Client: The target is the transcription regulator PadR N-terminal domain-containing protein from Actinomycetes.

Target sequence: MKFEHVLLGFVAMRPCTGYDLKRWLDSEMGRMIRLRTQQSQIYRTLGRMCADGWIDYTVERNEGRPDSKVYRVTDAGERALRDRLAEPYTPSPDFGDPEFLIRYTFAIFLSEEEQIRLVRTELEARRAQAARFRAREIREEPWLAGVDRNRMTQILDHVHDYKSRTLDTHVHWLEETLAELTK

Starting minibinder: MSELDKLLAEMDRRLKALAERYGGSVTDEEFLLWYEKALDELTKNPSEETIDEAVEDLDEYLQ

Folding the sequences together gives this model.
Amino acid sequence: MKFEHVLLGFVAMRPCTGYDLKRWLDSEMGRMIRLRTQQSQIYRTLGRMCADGWIDYTVERNEGRPDSKVYRVTDAGERALRDRLAEPYTPSPDFGDPEFLIRYTFAIFLSEEEQIRLVRTELEARRAQAARFRAREIREEPWLAGVDRNRMTQILDHVHDYKSRTLDTHVHWLEETLAELTK
Amino acid sequence: MSELDKLLAEMDRRLKALAERYGGSVTDEEFLLWYEKALDELTKNPSEETIDEAVEDLDEYLQ
Repeated sequence: MKFEHVLLGFVAMRPCTGYDLKRWLDSEMGRMIRLRTQQSQIYRTLGRMCADGWIDYTVERNEGRPDSKVYRVTDAGERALRDRLAEPYTPSPDFGDPEFLIRYTFAIFLSEEEQIRLVRTELEARRAQAARFRAREIREEPWLAGVDRNRMTQILDHVHDYKSRTLDTHVHWLEETLAELTK
Repeated sequence: MSELDKLLAEMDRRLKALAERYGGSVTDEEFLLWYEKALDELTKNPSEETIDEAVEDLDEYLQ
């Protein structure tokens, strides 16, 4: 999802200043989208969104410093966001692409059927990923002389177990989420 | 890199250097307000003179 649609989603959720958006993008949740955020990028993107008619702003006066712009979504912006979120979701075969979480963050702008389809599609991809990961191949490696091969195998098995548990947690969360949506 | 992109990079560098020089005298929120104002002015009138004015305005505010 393009950065402009991410910002559009947040502005559509509530009126925002550029500072509000910067603060959110710097939070732990914002870092999950793995976007490096600079002040100029936020403002330039907001400027393009204004020029496209997706957002506008009102001015809040400040004494002794520049005024604040409070951005709000327009009807055209809300339609642009809904159209982007309604585009078919193609999950990455390997977990690490933030697209699902970004779409789910803005799921309030989706119909119930669209929400169910999004979660089911991701669940199928994560189940397939988990199955592939459990079927891992053990390959002989030419280790450096002096490496304790038994201890190295134990460490690599432990790392594999960590990854396996992480995948299982994601699958379980998706299963619970889908069950809640289909009640 | 466009001429506007070069000017934006220069403005970014100079405003951040100024805020660092006055360290602790400007909050992140205050700096962003000045940054947004400067960016808007530079977009309307892309020139070194616009950068100079933005830097002077922030410098005067921090004094």

Consultant: Every structure and binding effect discussed here is computed rather than measured.

Client: What does K to V at position 37, in the binder's second helix, do?

Consultant: It is predicted to impair binding. K37 rests against P66 in a target loop, whereas the valine design has no reliably modelled placement. A short, branched side chain may lack the reach and suit the helix less well. The starting design remains the incumbent.

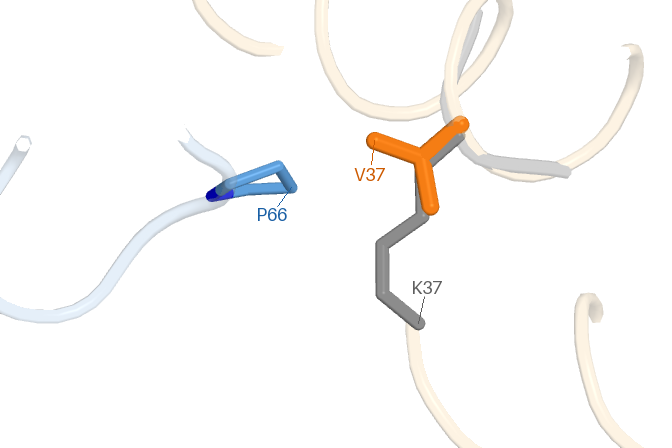
K to V at position 37, overlaid on the earlier design's pose, with the old side chain gray, the new one orange and target P66 blue. Dashes in these pictures mark polar contacts in a single prediction; a bond that most other predictions lack is treated as absent in the text.

Client: And E to L at position 29, in the same helix?

Consultant: Predicted affinity is lower than the incumbent's. E29 lies against the target's Y19. Leucine could in principle cover an aromatic ring too, but this design's position on the target is uncertain, so its contacts cannot explain the loss.

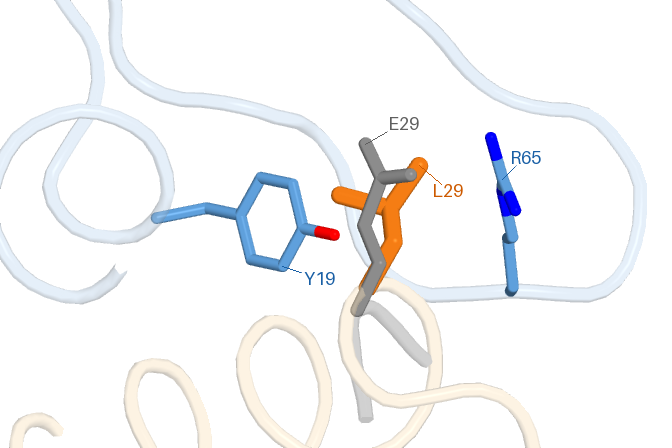
E to L at position 29, with target Y19 and R65.

Client: What about E to I at position 29?

Consultant: That is also computed to be unfavorable. No dependable bound arrangement shows whether the contact with target Y19 survives. Isoleucine branches close to the backbone and may be a poor substitute for glutamate's flexible reach.

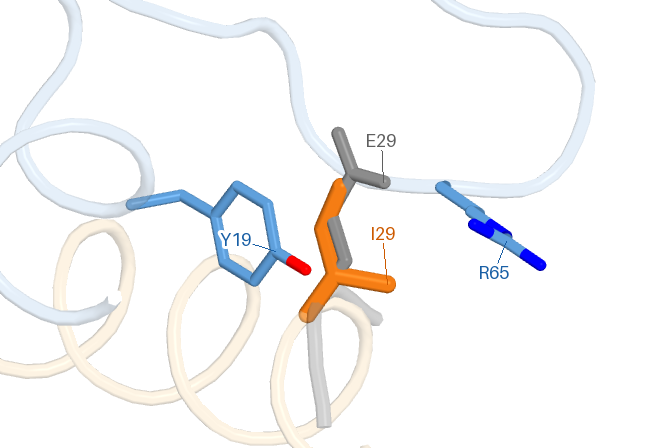
E to I at position 29, beside target Y19 and R65.

Client: How does Y to T at position 61, in the third helix, fare?

Consultant: Predicted binding is essentially unchanged, and the incumbent stays. The tyrosine leans on target G64 and R65, while threonine only grazes G64. That suggests the ring contributes little at this loop.

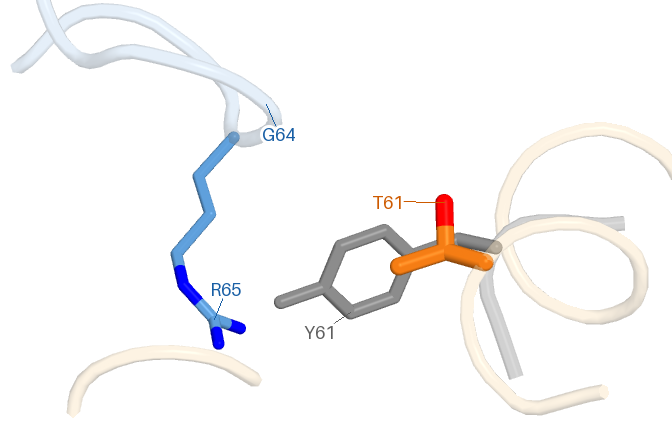
Y to T at position 61, with target G64 and R65.

Client: What happens with E to D at position 29?

Consultant: This design is expected to be a weaker binder, and it cannot be placed with confidence. Aspartate keeps the negative charge but is a carbon shorter, so charge alone appears insufficient. The length that brings glutamate against target Y19 may matter more.

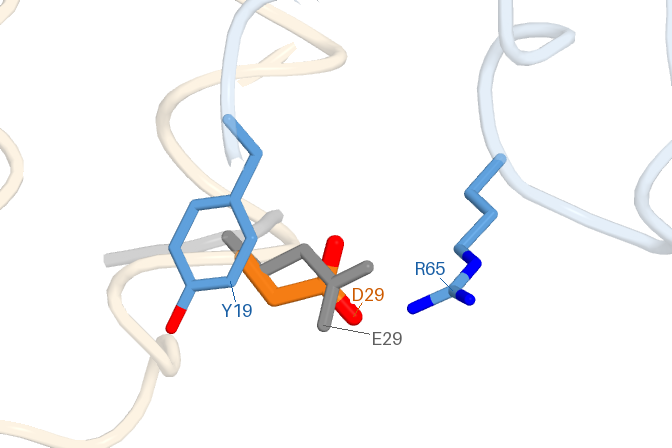
E to D at position 29, near target Y19 and R65.

Client: And E to M at position 30, in the second helix?

Consultant: The swap is computed to be about neutral and is not kept. E30 both lies against target R65 and forms a salt bridge with it. Methionine preserves the touch without the charge pairing, and binder Y61 loses its contact with R65. That salt bridge seems dispensable, as those exposed to water often are.

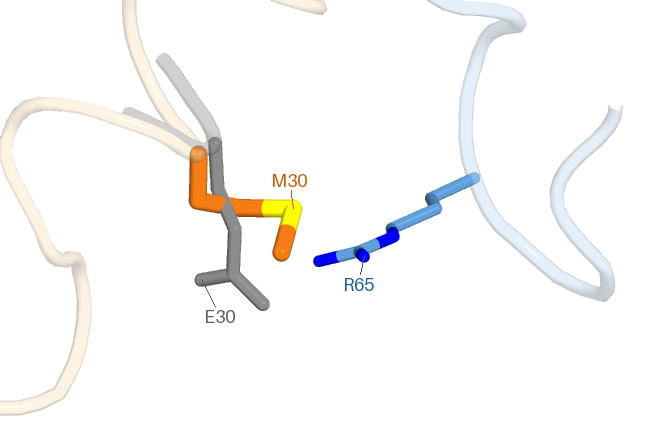
E to M at position 30, with target R65.

Client: What does E to W at position 29 give?

Consultant: Predicted affinity is about level with the incumbent's, so E29 stays. Tryptophan keeps the contact with target Y19 and extends to N62 and R65. Binder L33 also meets target N62, and binder Y61 hydrogen-bonds to R65, yet these additions bring no net benefit. Set beside leucine, isoleucine and aspartate, this suggests that the position needs reach more than charge.

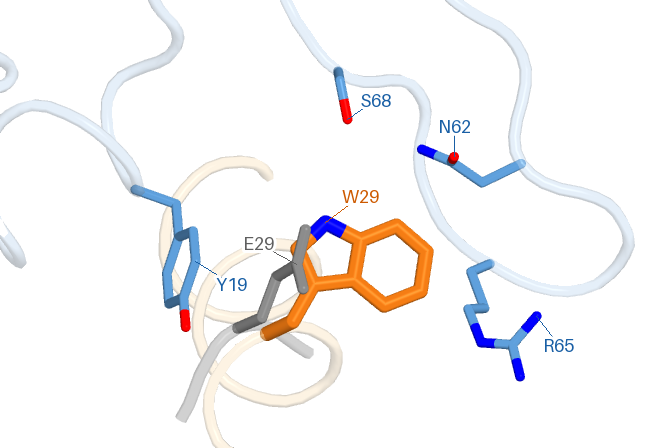
E to W at position 29, with target Y19, N62, R65 and S68.

Client: How about L to K at position 33, midway along the second helix?

Consultant: It is predicted to impair binding. L33 nestles against target R65, P66 and S68, and with lysine the modelled complex becomes unreliable. Plausibly, a positive charge is unwelcome in a snug site beside an arginine.

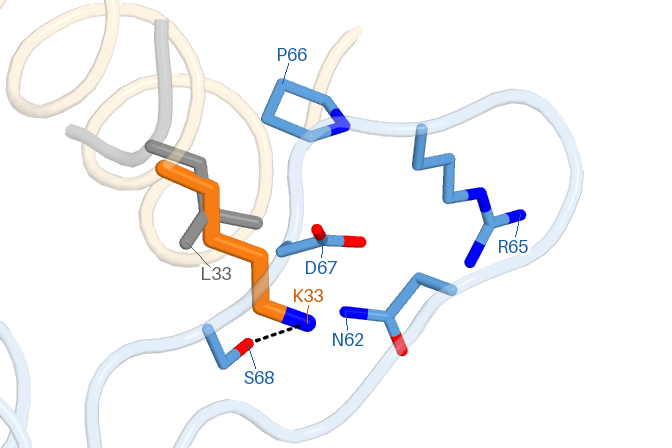
L to K at position 33, facing target R65, P66 and S68.

Client: And L to F at position 33?

Consultant: Predicted affinity is far lower, again without a trustworthy placement. Phenylalanine is hydrophobic like leucine, so that property is evidently not enough. Its broad, rigid ring may not fit where leucine meets target R65, P66 and S68.

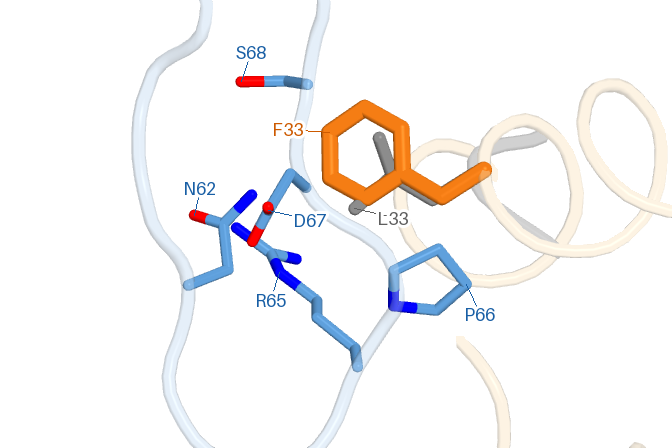
L to F at position 33, with target R65, P66 and S68.

Client: What comes of D to E at position 28, near the start of the second helix?

Consultant: This design is expected to be a much stronger binder, and it becomes the incumbent. D28 only brushes target Y19, whereas E28 settles against that ring and forms a salt bridge with target K22. Binder K16 also gains a hydrogen bond to target Q39. The extra carbon probably brings the same charge within reach of its partner, outweighing any repulsion from the target's nearby D26.

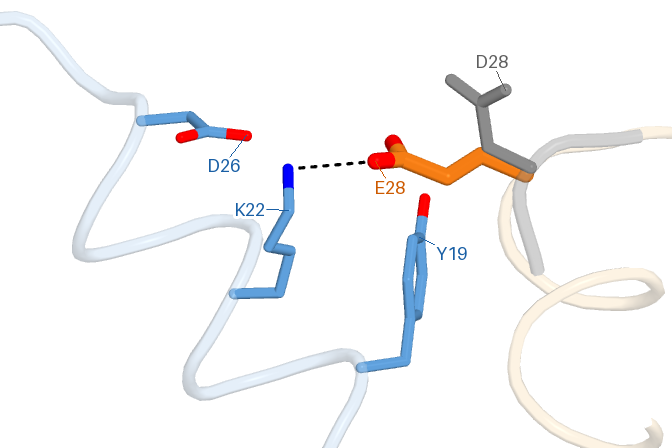
D to E at position 28, with target Y19, K22 and D26.

Client: With E28 in place, what does L to N at position 33 do?

Consultant: It is computed to be strongly unfavorable. Asparagine still touches target P66 and hydrogen-bonds to S68, but gives up leucine's packing with R65 and S68. Binder K37 also loses target P66, and binder L39 loses target S40. Together with lysine and phenylalanine, this points to a site that needs both leucine's shape and its nonpolar character.

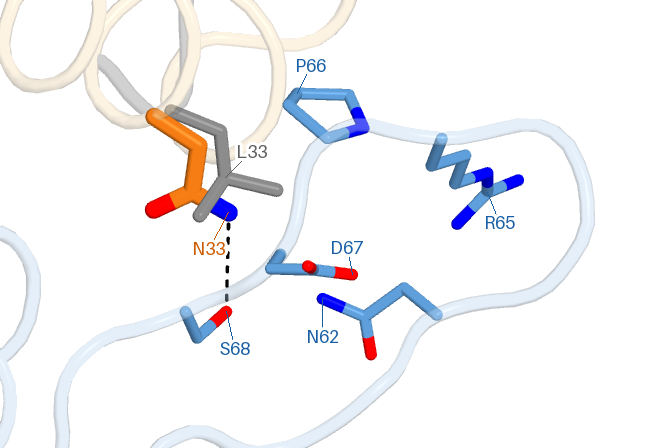
L to N at position 33, beside target R65, P66 and S68.

Client: And E to L at position 36, a turn further along?

Consultant: Predicted affinity is much lower. In the incumbent, E36 sits against target Y43 and K69 and hydrogen-bonds to Y71. The leucine design yields no clear binding geometry. Its side chain can neither accept that hydrogen bond nor complement the lysine's charge, which may account for the drop.

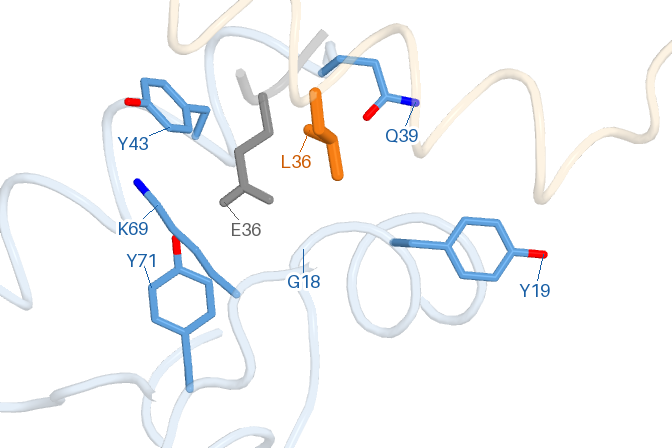
E to L at position 36, with target residues including Y43, K69 and Y71.

Client: What about L to I at position 8, in the first helix?

Consultant: The swap is predicted to improve binding, so I8 joins E28 in the incumbent. Both side chains lie against target R44. Meanwhile binder K16 loses its hydrogen bond to target Q39, and binder L39 its contact with target S40. The contacts do not explain this gain.

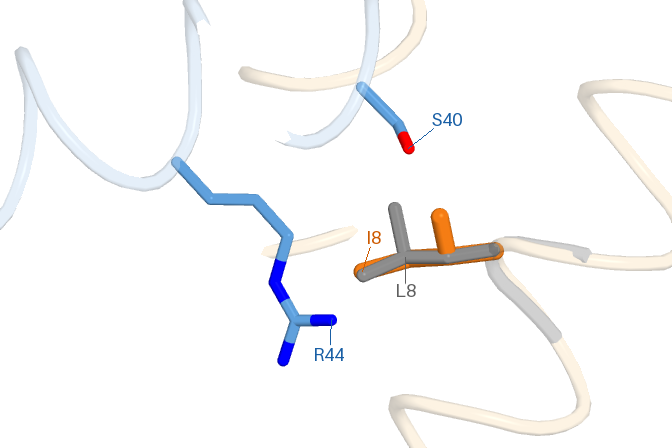
L to I at position 8, near target S40 and R44.

Client: How does L to F at position 39, late in the second helix, compare?

Consultant: Predicted affinity is higher, and F39 is carried forward too. In the incumbent, leucine reaches only target Y43, while phenylalanine spans S40, Y43 and R44. The larger, flat ring probably covers this face of the target helix more fully, and both tyrosine and arginine generally make good neighbors for an aromatic group.

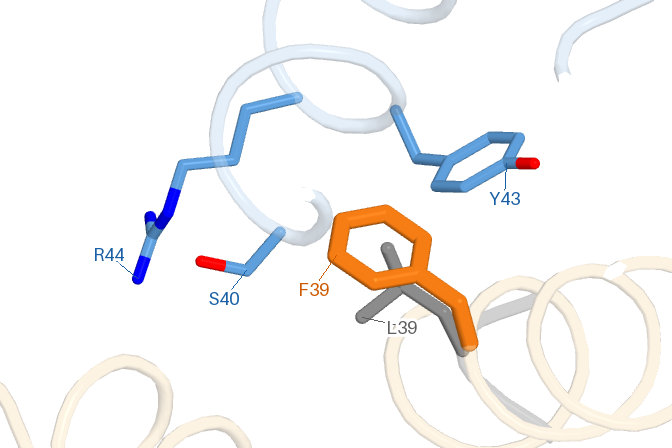
L to F at position 39, with target S40, Y43 and R44.

Client: And W to V at position 34, in the same helix?

Consultant: That design is expected to be a weaker binder, so W34 stays. Tryptophan presses against target P66, which valine scarcely reaches. Nearby, binder E30 trades its salt bridge with target R65 for simple contact, binder L33 loses R65, and binder K37 loses P66. Binder E29 gains a salt bridge to R65 and binder Y61 meets P66, apparently without compensating. The bulky ring may help seat this target loop.

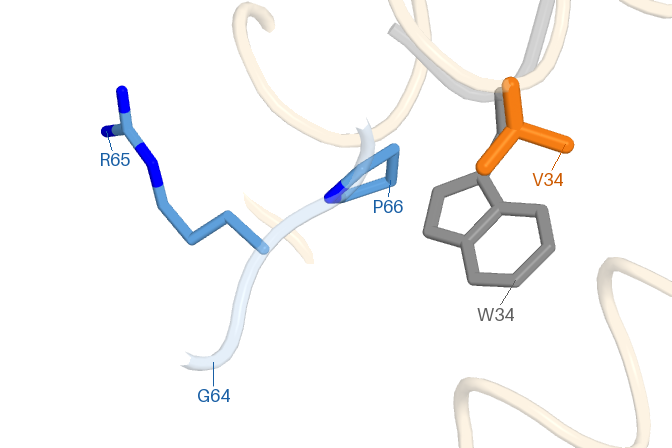
W to V at position 34, with target G64, R65 and P66.

Client: What does E to R at position 36 do?

Consultant: It is predicted to impair binding severely, and the incumbent stands. Arginine still contacts target Y43 and K69, but it hydrogen-bonds to the backbone of D67 instead of to Y71, and puts a positive charge beside K69. Since uncharged leucine also fares badly, losing glutamate's own interactions probably matters, beyond any new repulsion.

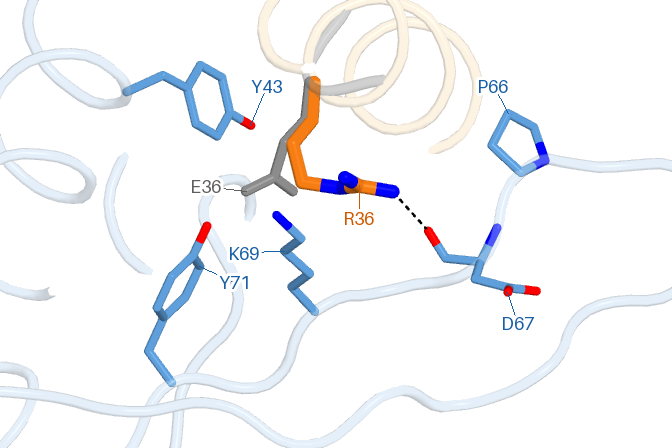
E to R at position 36, with target Y43, D67, K69 and Y71.

Client: Which design is best overall?

Consultant: The one combining D to E at position 28, L to I at position 8 and L to F at position 39. Its predicted affinity is far higher than the starting design's, and its interface is modelled with confidence.

Its sequence: MSELDKLIAEMDRRLKALAERYGGSVTEEEFLLWYEKAFDELTKNPSEETIDEAVEDLDEYLQ

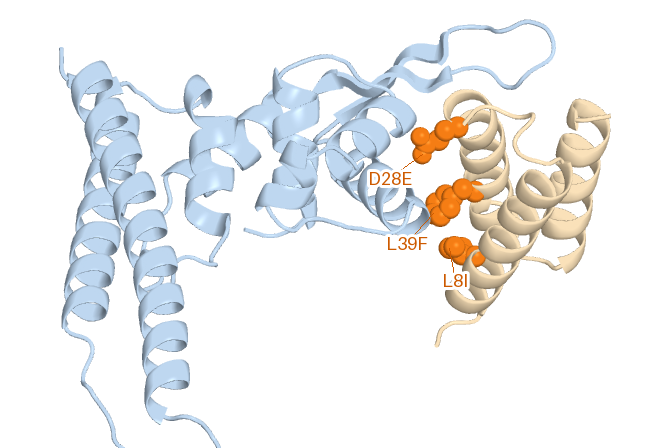
The whole final complex, with the target pale blue, the binder pale orange and side chains that differ from the start as orange spheres.

Client: So what does this target want from a binder?

Consultant: The predictions favor an interface carried mainly by the binder's second helix, with two well-placed glutamates: E28 reaching target Y19 and K22, and E36 meeting target Y43, K69 and Y71. They favor leucine at 33, a bulky ring at 34 and the long lysine at 37 around target P66. Against the target helix bearing R44, they prefer aromatic F39 and, from the first helix, I8. Position 29 seems to need reach, from glutamate or tryptophan, while 30 tolerates methionine and 61 threonine.

They argue against shortening the acids at 28 or 29, leucine or isoleucine at 29, valine at 34 or 37, and leucine or arginine at 36. At 33, the charged, polar and aromatic replacements tried are all computed to be unfavorable, so a medium-sized aliphatic side chain is the favored choice.